The site on this CBS domain-containing protein asks a binder to cover a greasy patch that has a charged rim. Methionines and aliphatic side chains, mostly on helices, fill the middle, while aspartates, a glutamate and arginines line the edges. A partner has to bury the former without stranding the latter away from water.

Target sequence: MKVKDLPPGRLHSVDPRTSLADVARLMRRQDADSVAVMSEGRLVGIVTERDLVRAIADGVNPQQTGAEVIMSADPATVTADEDVDVVAVKMMALGIRHLPVVDDKGSPIGLLSAGDLIAVLERGRG

Starting design, a helical minibinder of 66 residues: SETFRERVERLARRLRAMRAAERGESEEYEEAYRRYLEQGGEPFTPEAVRQLREEIREALIELYYQ

The predicted pose of the binder on its target:
């Protein structure tokens, strides 16, 4: 089974200067647990719900702090042709729970979560 | 006792070997597979493949809920 065989991913994105408060509002409106940070048409980072929780716990001002300040910069990525098992091992090896999916040109086309993979790997177990 | 990192490394090695077997590179695969078995590797039966995938899933669940 390959990444391209999964249900179509949803890509939500923000600018690097988007406030953390606005990132949180986007996540709530779209029921998303992560967003891509895009600058000049390029993927420059990823922000997750865990990142937002950590920032609040650290006393960051969510109205005055941009996504670029807390994002995971230059994230590892995967392509649609990669095997789901390989992607799962990659997440575990890197200690990350979200991976952007990119096309042949490196442009992001979706965000894949560990939860998405757990659901897919559960099927076919009998 | 095995740490999470050690388990991930073991699963990664097993997965790499399984993918090499699935690619069906006949002569090179047979020699690589024989060497793997000689080093104490577990045969890639359908049951062993299912077990590997189950172990991957269980480790991923642990990561997800940390």
């Amino acid at each position: 089974m390959k990444v391209k065989d999964l249900p179509p991913g949803r890509l939500h994105s923000v600018d690097p200067r988007t406030s953390l408060a606005d990132v949180a509002r986007l996540m709530r409106r779209q029921d998303a647990d992560s967003v891509a940070v895009m600058s000049e048409g390029r993927l420059v980072g990823i922000v997750t719900e865990r990142d937002l929780v950590r920032a609040i716990a650290d006393g960051v001002n969510p109205q005055q702090t941009g996504a670029e300040v807390i994002m995971s910069a230059d994230p590892a990525t995967v392509t649609a042709d990669e095997d789901v098992d390989v992607v799962a091992v990659k997440m575990m090896a890197l200690g990350i729970r979200h991976l952007p999916v990119v096309d042949d040109k490196g442009s992001p086309i979706g965000l894949l979560s560990a939860g998405d993979l757990i659901a897919v790997l559960e099927r076919g177990r009998g | 006792s095995e740490t999470f990192r050690e388990r991930v490394e073991r699963l990664a090695r097993r997965l790499r070997a399984m993918r090499a077997a699935e690619r069906g590179e006949s002569e090179e695969y047979e020699e690589a597979y024989r060497r793997y078995l000689e080093q104490g590797g577990e045969p890639f039966t359908p049951e062993a493949v299912r077990q590997l995938r189950e172990e991957i899933r269980e480790a991923l669940i642990e990561l997800y809920y940390q």

All structures and binding outcomes here come from computational prediction, and none is measured in an experiment.

The starting binder meets the target with its first and third helices. Each step makes replacements in the parent sequence, meaning the best design so far. Replaced residues always belong to the binder.

The first step puts lysine in place of Arg53, aspartate in place of Glu54 and aspartate in place of Gln66. Arg53 and Glu54 form salt bridges with the target's Asp85 and Arg125, respectively, and Gln66 has backbone hydrogen bonds with its Arg50 and Arg97. With these replacements, the binder likely ranks alongside the parent sequence, which is retained. The salt bridges survive, as conserved charges would suggest, while Asp66 only grazes its neighbors.

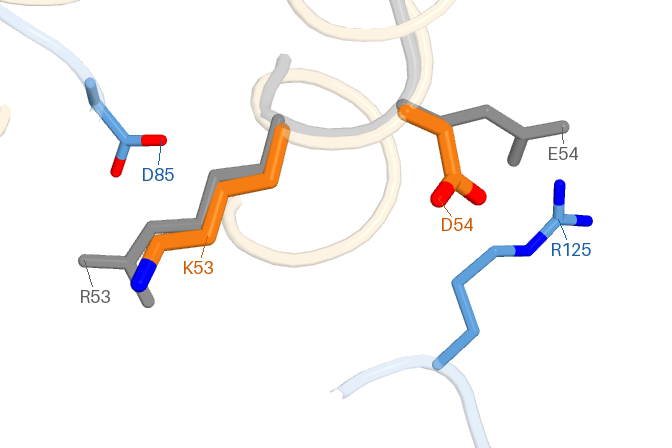
Lysine in place of Arg53 and aspartate in place of Glu54, with old side chains gray, new ones orange and the target's Asp85 and Arg125 blue. Throughout, dashed lines are the polar contacts of just the one model drawn; the text counts only contacts that most of the models share.

Next come phenylalanine in place of Met18, which brushes the target's Asp85, and histidine in place of Arg19, which pairs with its Asp83 and rests on Val86. Once they are introduced, predicted binding becomes neither tighter nor weaker, and neither is kept. Phe18 finds no lasting contact. His19 lies against the target's Asp83 and hydrogen-bonds to Asp85, perhaps offsetting the lost salt bridge.

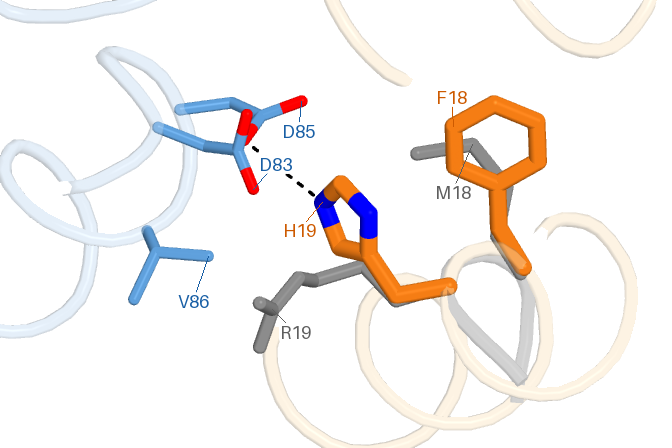
Histidine in place of Arg19 and phenylalanine in place of Met18, near the target's Asp83, Asp85 and Val86.

The third step puts glutamine in place of Arg14, outside the interface, and phenylalanine in place of Leu63, which sits against the target's Met91, Met92, Gly95 and Arg97. What the pair produces is tighter predicted binding, and this design becomes the parent sequence. Phe63 keeps those contacts and a backbone hydrogen bond to Arg97 and also reaches the target's Ile96, while binder Leu60 picks up the target's Ala88. Gln14 stays clear of the target, so the likelier cause is the broad ring filling this patch more fully.

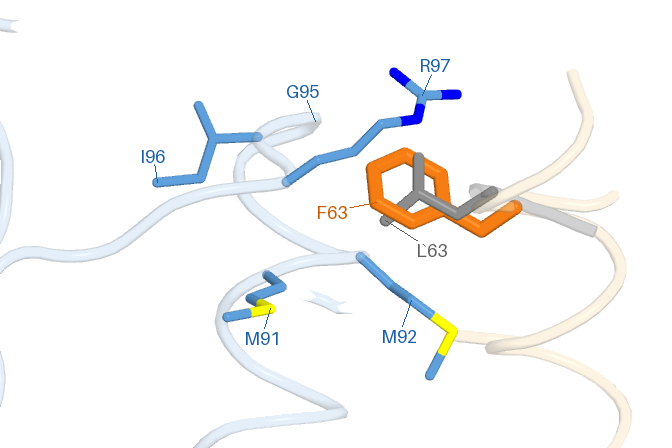
Phenylalanine in place of Leu63, among the target's Met91, Met92, Gly95, Ile96 and Arg97.

On the first helix, alanine goes in place of Arg16, which has no steady partner, and leucine in place of Arg19, the partner of the target's Asp83. With both, the binder likely ranks level with the parent sequence, which stays. Leu19 hardly reaches the target's Asp83 or Val86, suggesting that the salt bridge is worth little.

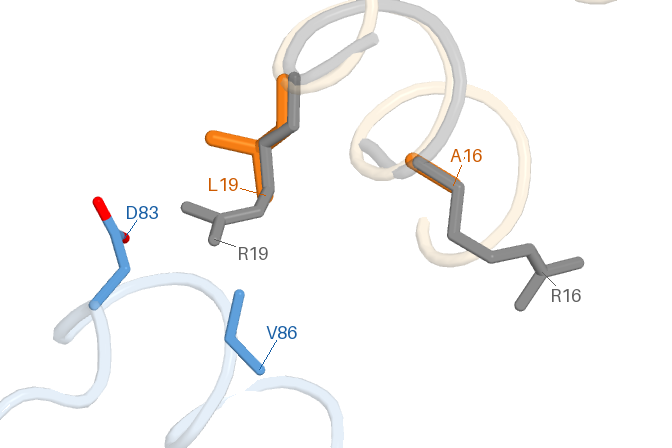
Leucine in place of Arg19 and alanine in place of Arg16, with the target's Asp83 and Val86.

The fifth step puts isoleucine in place of Ala17, methionine in place of Phe44, serine in place of Glu54 and asparagine in place of Tyr64. The first two lie off the interface, Glu54 now just brushes the target's Arg125, and Tyr64 covers its Ala114, Gly115 and Ile118. Once these are introduced, the design is predicted to bind more tightly, and all are carried forward. Asn64 loses Gly115 but keeps the other contacts, including a backbone hydrogen bond to the target's Arg50. Ser54 hydrogen-bonds to the target's Gly124 backbone, and binder Arg57 is no longer close to the target's Arg125. Less charge repulsion may help, though no replacement is tested alone.

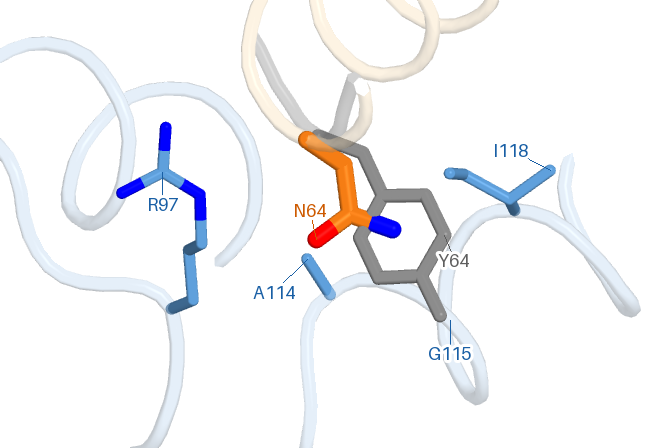
Asparagine in place of Tyr64, beside the target's Arg97, Ala114, Gly115 and Ile118.

Tyrosine in place of Phe4 is then paired with glutamine in place of Phe63. Both old rings lean on the target's Met92, and Phe63 spans the surrounding patch. What this produces is weaker modelled binding, so the pair is dropped. Tyr4 scarcely meets Met92. Gln63 gains a hydrogen bond to the target's Ile96 backbone but packs only against Met92, and the bond probably cannot repay the lost nonpolar contact.

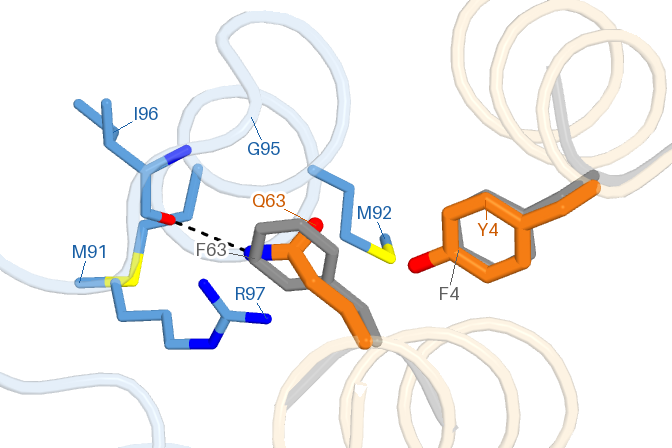
Glutamine in place of Phe63 and tyrosine in place of Phe4, with the target's Met92, Ile96 and their neighbors.

The seventh step puts glutamine in place of the binder's Arg50, which grazes the target's Glu122, leucine in place of Ala59, which touches its Met92, and leucine in place of Phe63 on the same methionine patch. With these, the binder likely ranks below the parent sequence, and they are discarded. Gln50 skims the target's Arg125 and Leu59 still meets Met92, but Leu63 falls short of Ile96. This fits a preference for phenylalanine, although the added bulk at position 59 could also matter.

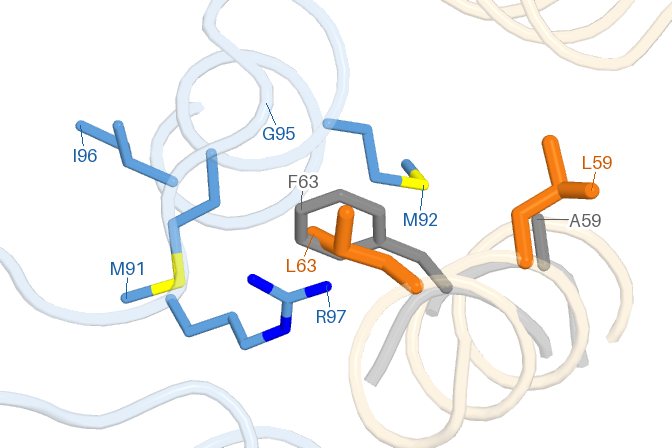
Leucine in place of both Phe63 and Ala59, with the target's Met91, Met92, Gly95, Ile96 and Arg97.

Arginine in place of Glu31 and leucine in place of Ala32, on the second helix and out of contact, accompany arginine in place of Tyr65, which brushes the target's Ile118. Once they are introduced, the binder is expected to hold more tightly and becomes the parent sequence. Arg65 only skims the target's Arg50, but binder Gln66 regains backbone hydrogen bonds with that residue and Arg97, while binder Leu15 leaves the target's Val89. A better-seated chain end is one possible explanation.

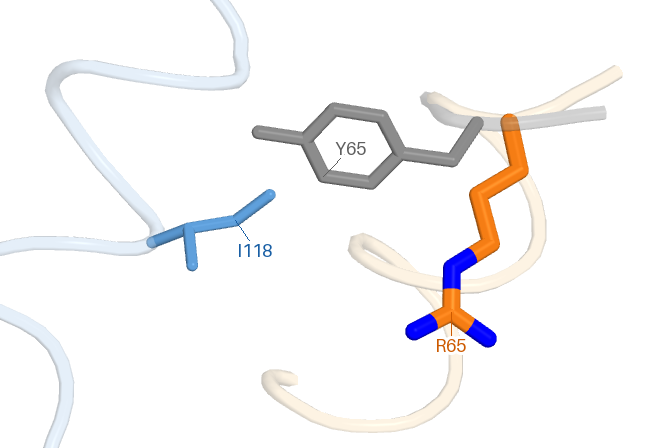
Arginine in place of Tyr65, with the target's Ile118.

The ninth step puts glutamine in place of Arg19, again paired with the target's Asp83, plus alanine in place of Glu47 and valine in place of Leu52, neither in steady contact. What they produce is essentially unaltered predicted binding, and the parent sequence stands. Gln19 still rests on the target's Val86, and the missing salt bridge again seems dispensable.

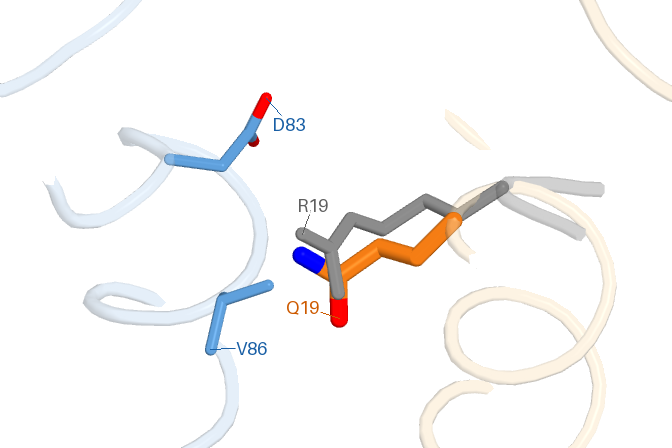
Glutamine in place of Arg19, near the target's Asp83 and Val86.

Alanine in place of Arg16 and serine in place of Ala48 change residues with no lasting hold on the target. With them, the binder likely ranks alongside the parent sequence, and they are not adopted. The new side chains make no steady contact either.

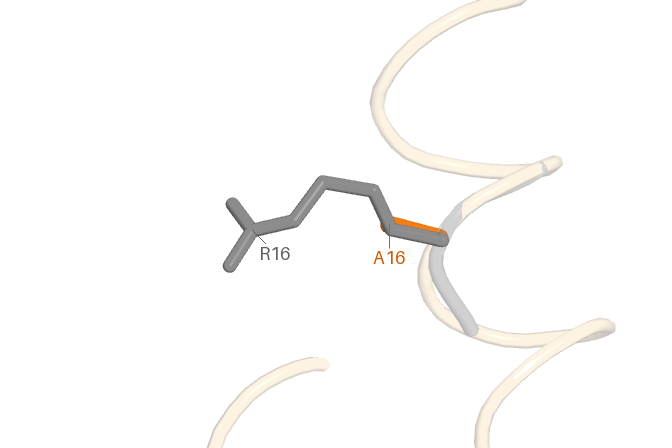
Alanine in place of Arg16, with no target residue near enough to draw.

The eleventh step puts aspartate in place of Glu25, glutamate in place of both Gln51 and Ser54, and tyrosine in place of Asn64. Glu25 is in a loop off the interface, Gln51 hydrogen-bonds to the target's Arg125 backbone, Ser54 touches its Arg123, and Asn64 meets its Arg50, Ala114 and Ile118. Once these are introduced, predicted binding becomes weaker, and the set is dropped. None of the new acids engages the target. Tyr64 regains the target's Gly115 but lacks the bond to its Arg50, and binder Arg57 loses its hydrogen bonds to the target backbone. Together, these lost bonds may explain the decline.

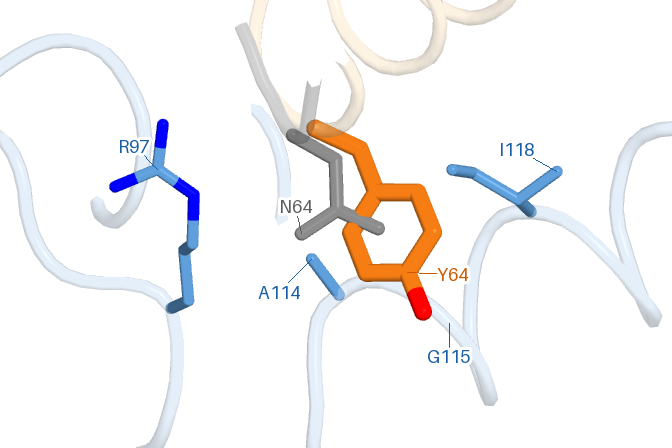
Tyrosine in place of Asn64, beside the target's Arg97, Ala114, Gly115 and Ile118.

Along the third helix, leucine goes in place of both Gln51 and Ile56, lysine in place of Ala59 and glutamate in place of Phe63. In order, the old residues touch the target's Arg125, Val89, Met92 and the patch around Met92. What this produces is far weaker predicted binding, and nothing is kept. The binder cannot be placed reliably, so its new contacts are unknown. Forcing charges onto a nonpolar surface is a plausible cause, since they must shed water to sit there.

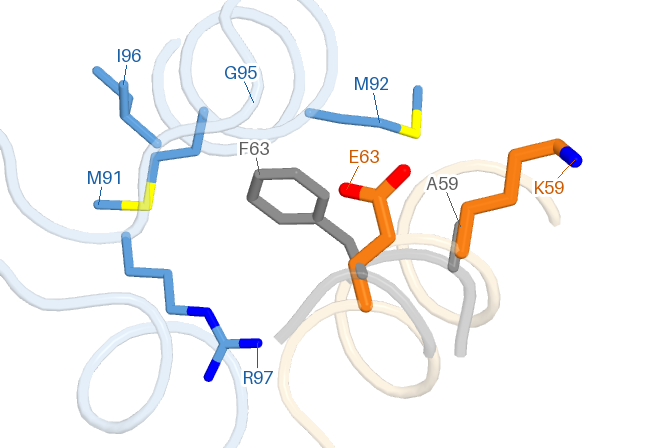
Glutamate in place of Phe63 and lysine in place of Ala59, with the target's Met91, Met92 and nearby residues.

The next step puts alanine in place of Arg34 and valine in place of Leu37, both on the second helix and out of contact. With these, the binder likely ranks below the parent sequence, which is retained. Neither new residue engages the target, and binder Leu15 even regains the target's Val89, so the contacts do not explain the result.

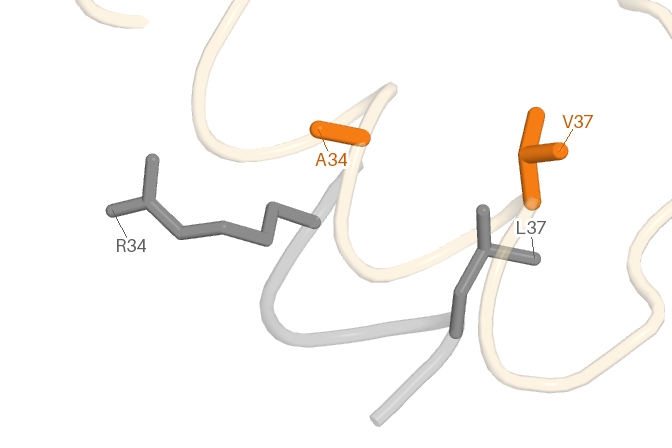
Alanine in place of Arg34 and valine in place of Leu37, with no target residue within drawing range.

Glutamine in place of Arg13 and valine in place of Met18 alter first-helix residues that lack steady partners. Once they are introduced, computed binding is neither tighter nor weaker, and the parent sequence stays. Both remain off the interface, and a new contact between binder Arg53 and the target's Leu121 brings no evident benefit.

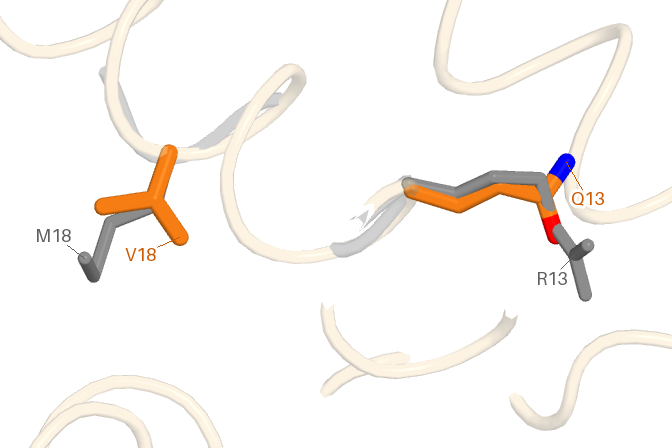
Valine in place of Met18 and glutamine in place of Arg13, with no target residue close enough to show.

The fifteenth step puts arginine in place of Glu30 and alanine in place of Glu47, both outside the interface. What they produce is about the same predicted binding, and neither is kept. They make no lasting contact, so the shift in charge is probably too remote to matter.

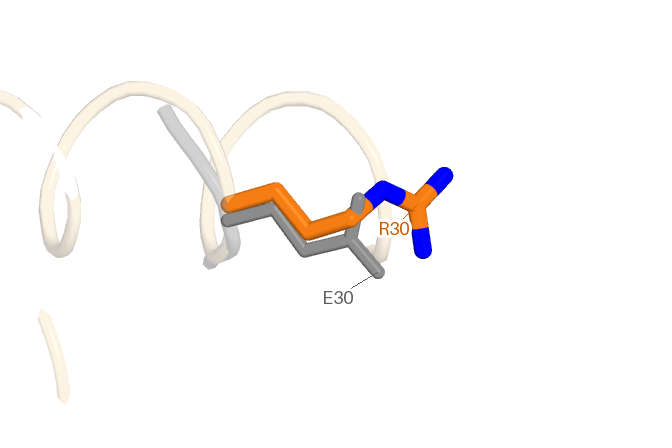
Arginine in place of Glu30, with no target residue near enough to appear.

Methionine in place of Phe4, histidine in place of Arg53, tyrosine in place of Phe63 and phenylalanine in place of Asn64 arrive together. The old rings rest on the target's Met92 patch, Arg53 pairs with its Asp85, and Asn64 meets its Arg50, Ala114 and Ile118. With this set, the binder likely ranks far below the parent sequence, which stands. Met4 loses contact, and His53 trades the salt bridge for a hydrogen bond. Tyr63 retains only the target's Met92 and Gly95, while Phe64 takes over the patch that Phe63 fills in the parent sequence. The helix end appears to shift, though no single replacement can be blamed.

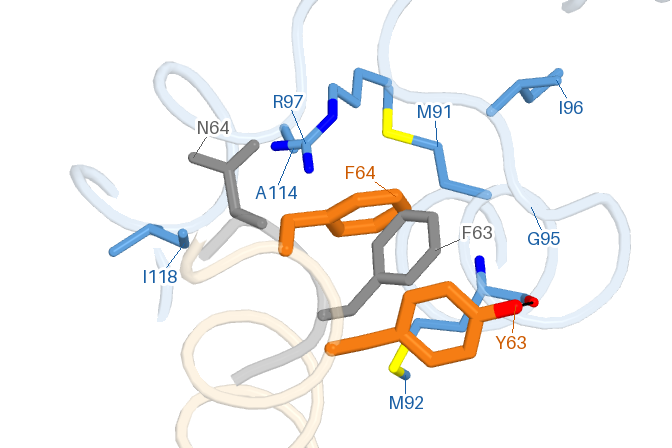
Phenylalanine in place of Asn64 and tyrosine in place of Phe63, with target residues including Met92, Ile96 and Ala114.

The seventeenth step puts tyrosine in place of both Ala12 and Arg53, and glutamine in place of Arg57. Ala12 grazes the target's Val89, Arg53 pairs with its Asp85, and Arg57 hydrogen-bonds to the backbone of its Ile118 and Leu121. Once these are introduced, predicted binding becomes far weaker, and they are discarded. Tyr12 lies on Val89 and Tyr53 on Asp85, while Gln57 bonds to the target's Leu121 and Arg125 but no longer to Ile118. Crowding by the rings or loss of the arginines' interactions could be responsible.

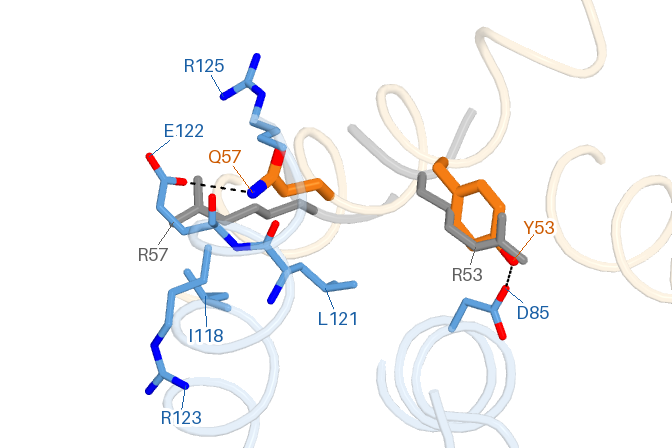
Glutamine in place of Arg57 and tyrosine in place of Arg53, with target residues including Asp85, Ile118, Leu121 and Arg125.

The best design overall comes from the eighth step and also carries the replacements of the third and fifth. It is predicted to bind far better than the starting design, with a confidently modelled interface.

Final sequence: SETFRERVERLARQLRIMRAAERGESEEYERLYRRYLEQGGEPMTPEAVRQLRSEIREALIEFNRQ

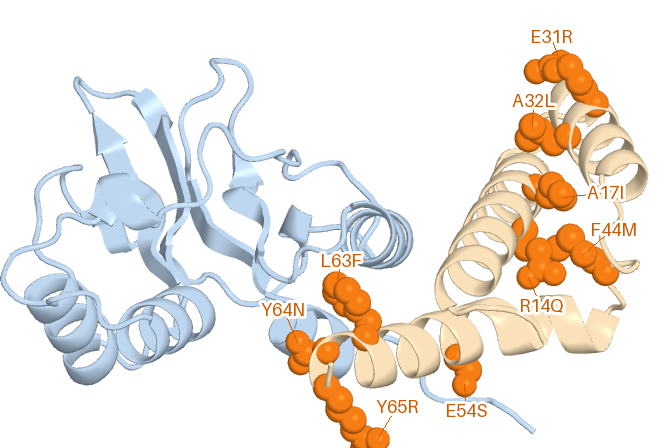
The whole final complex, with the target pale blue, the binder pale orange and side chains that differ from the start as orange spheres.

The predictions favor a nonpolar center built around the target's Met92, covered by binder Phe4, Val8, Ala59, Leu60 and Phe63, with Ile56 and Ile61 extending it to the target's Val89 and Ile118. Phenylalanine is the best-supported choice at position 63. Designs with leucine, glutamine, tyrosine or glutamate there all rank lower, although each has other changes too.

At the rim, they favor polar side chains: a positive residue at binder position 53 facing the target's Asp85, and Gln51, Ser54 and Arg57 along the target's C-terminal stretch. Binder Asn64 and Gln66 add backbone hydrogen bonds near the target's Arg50 and Arg97, while binder position 19 tolerates varied chemistry. The predictions argue against charges in the nonpolar center and, less cleanly, against aromatic rings at binder positions 53 and 64. They also disfavor trimming binder Arg34 and Leu37 together, even though neither has a steady contact with the target.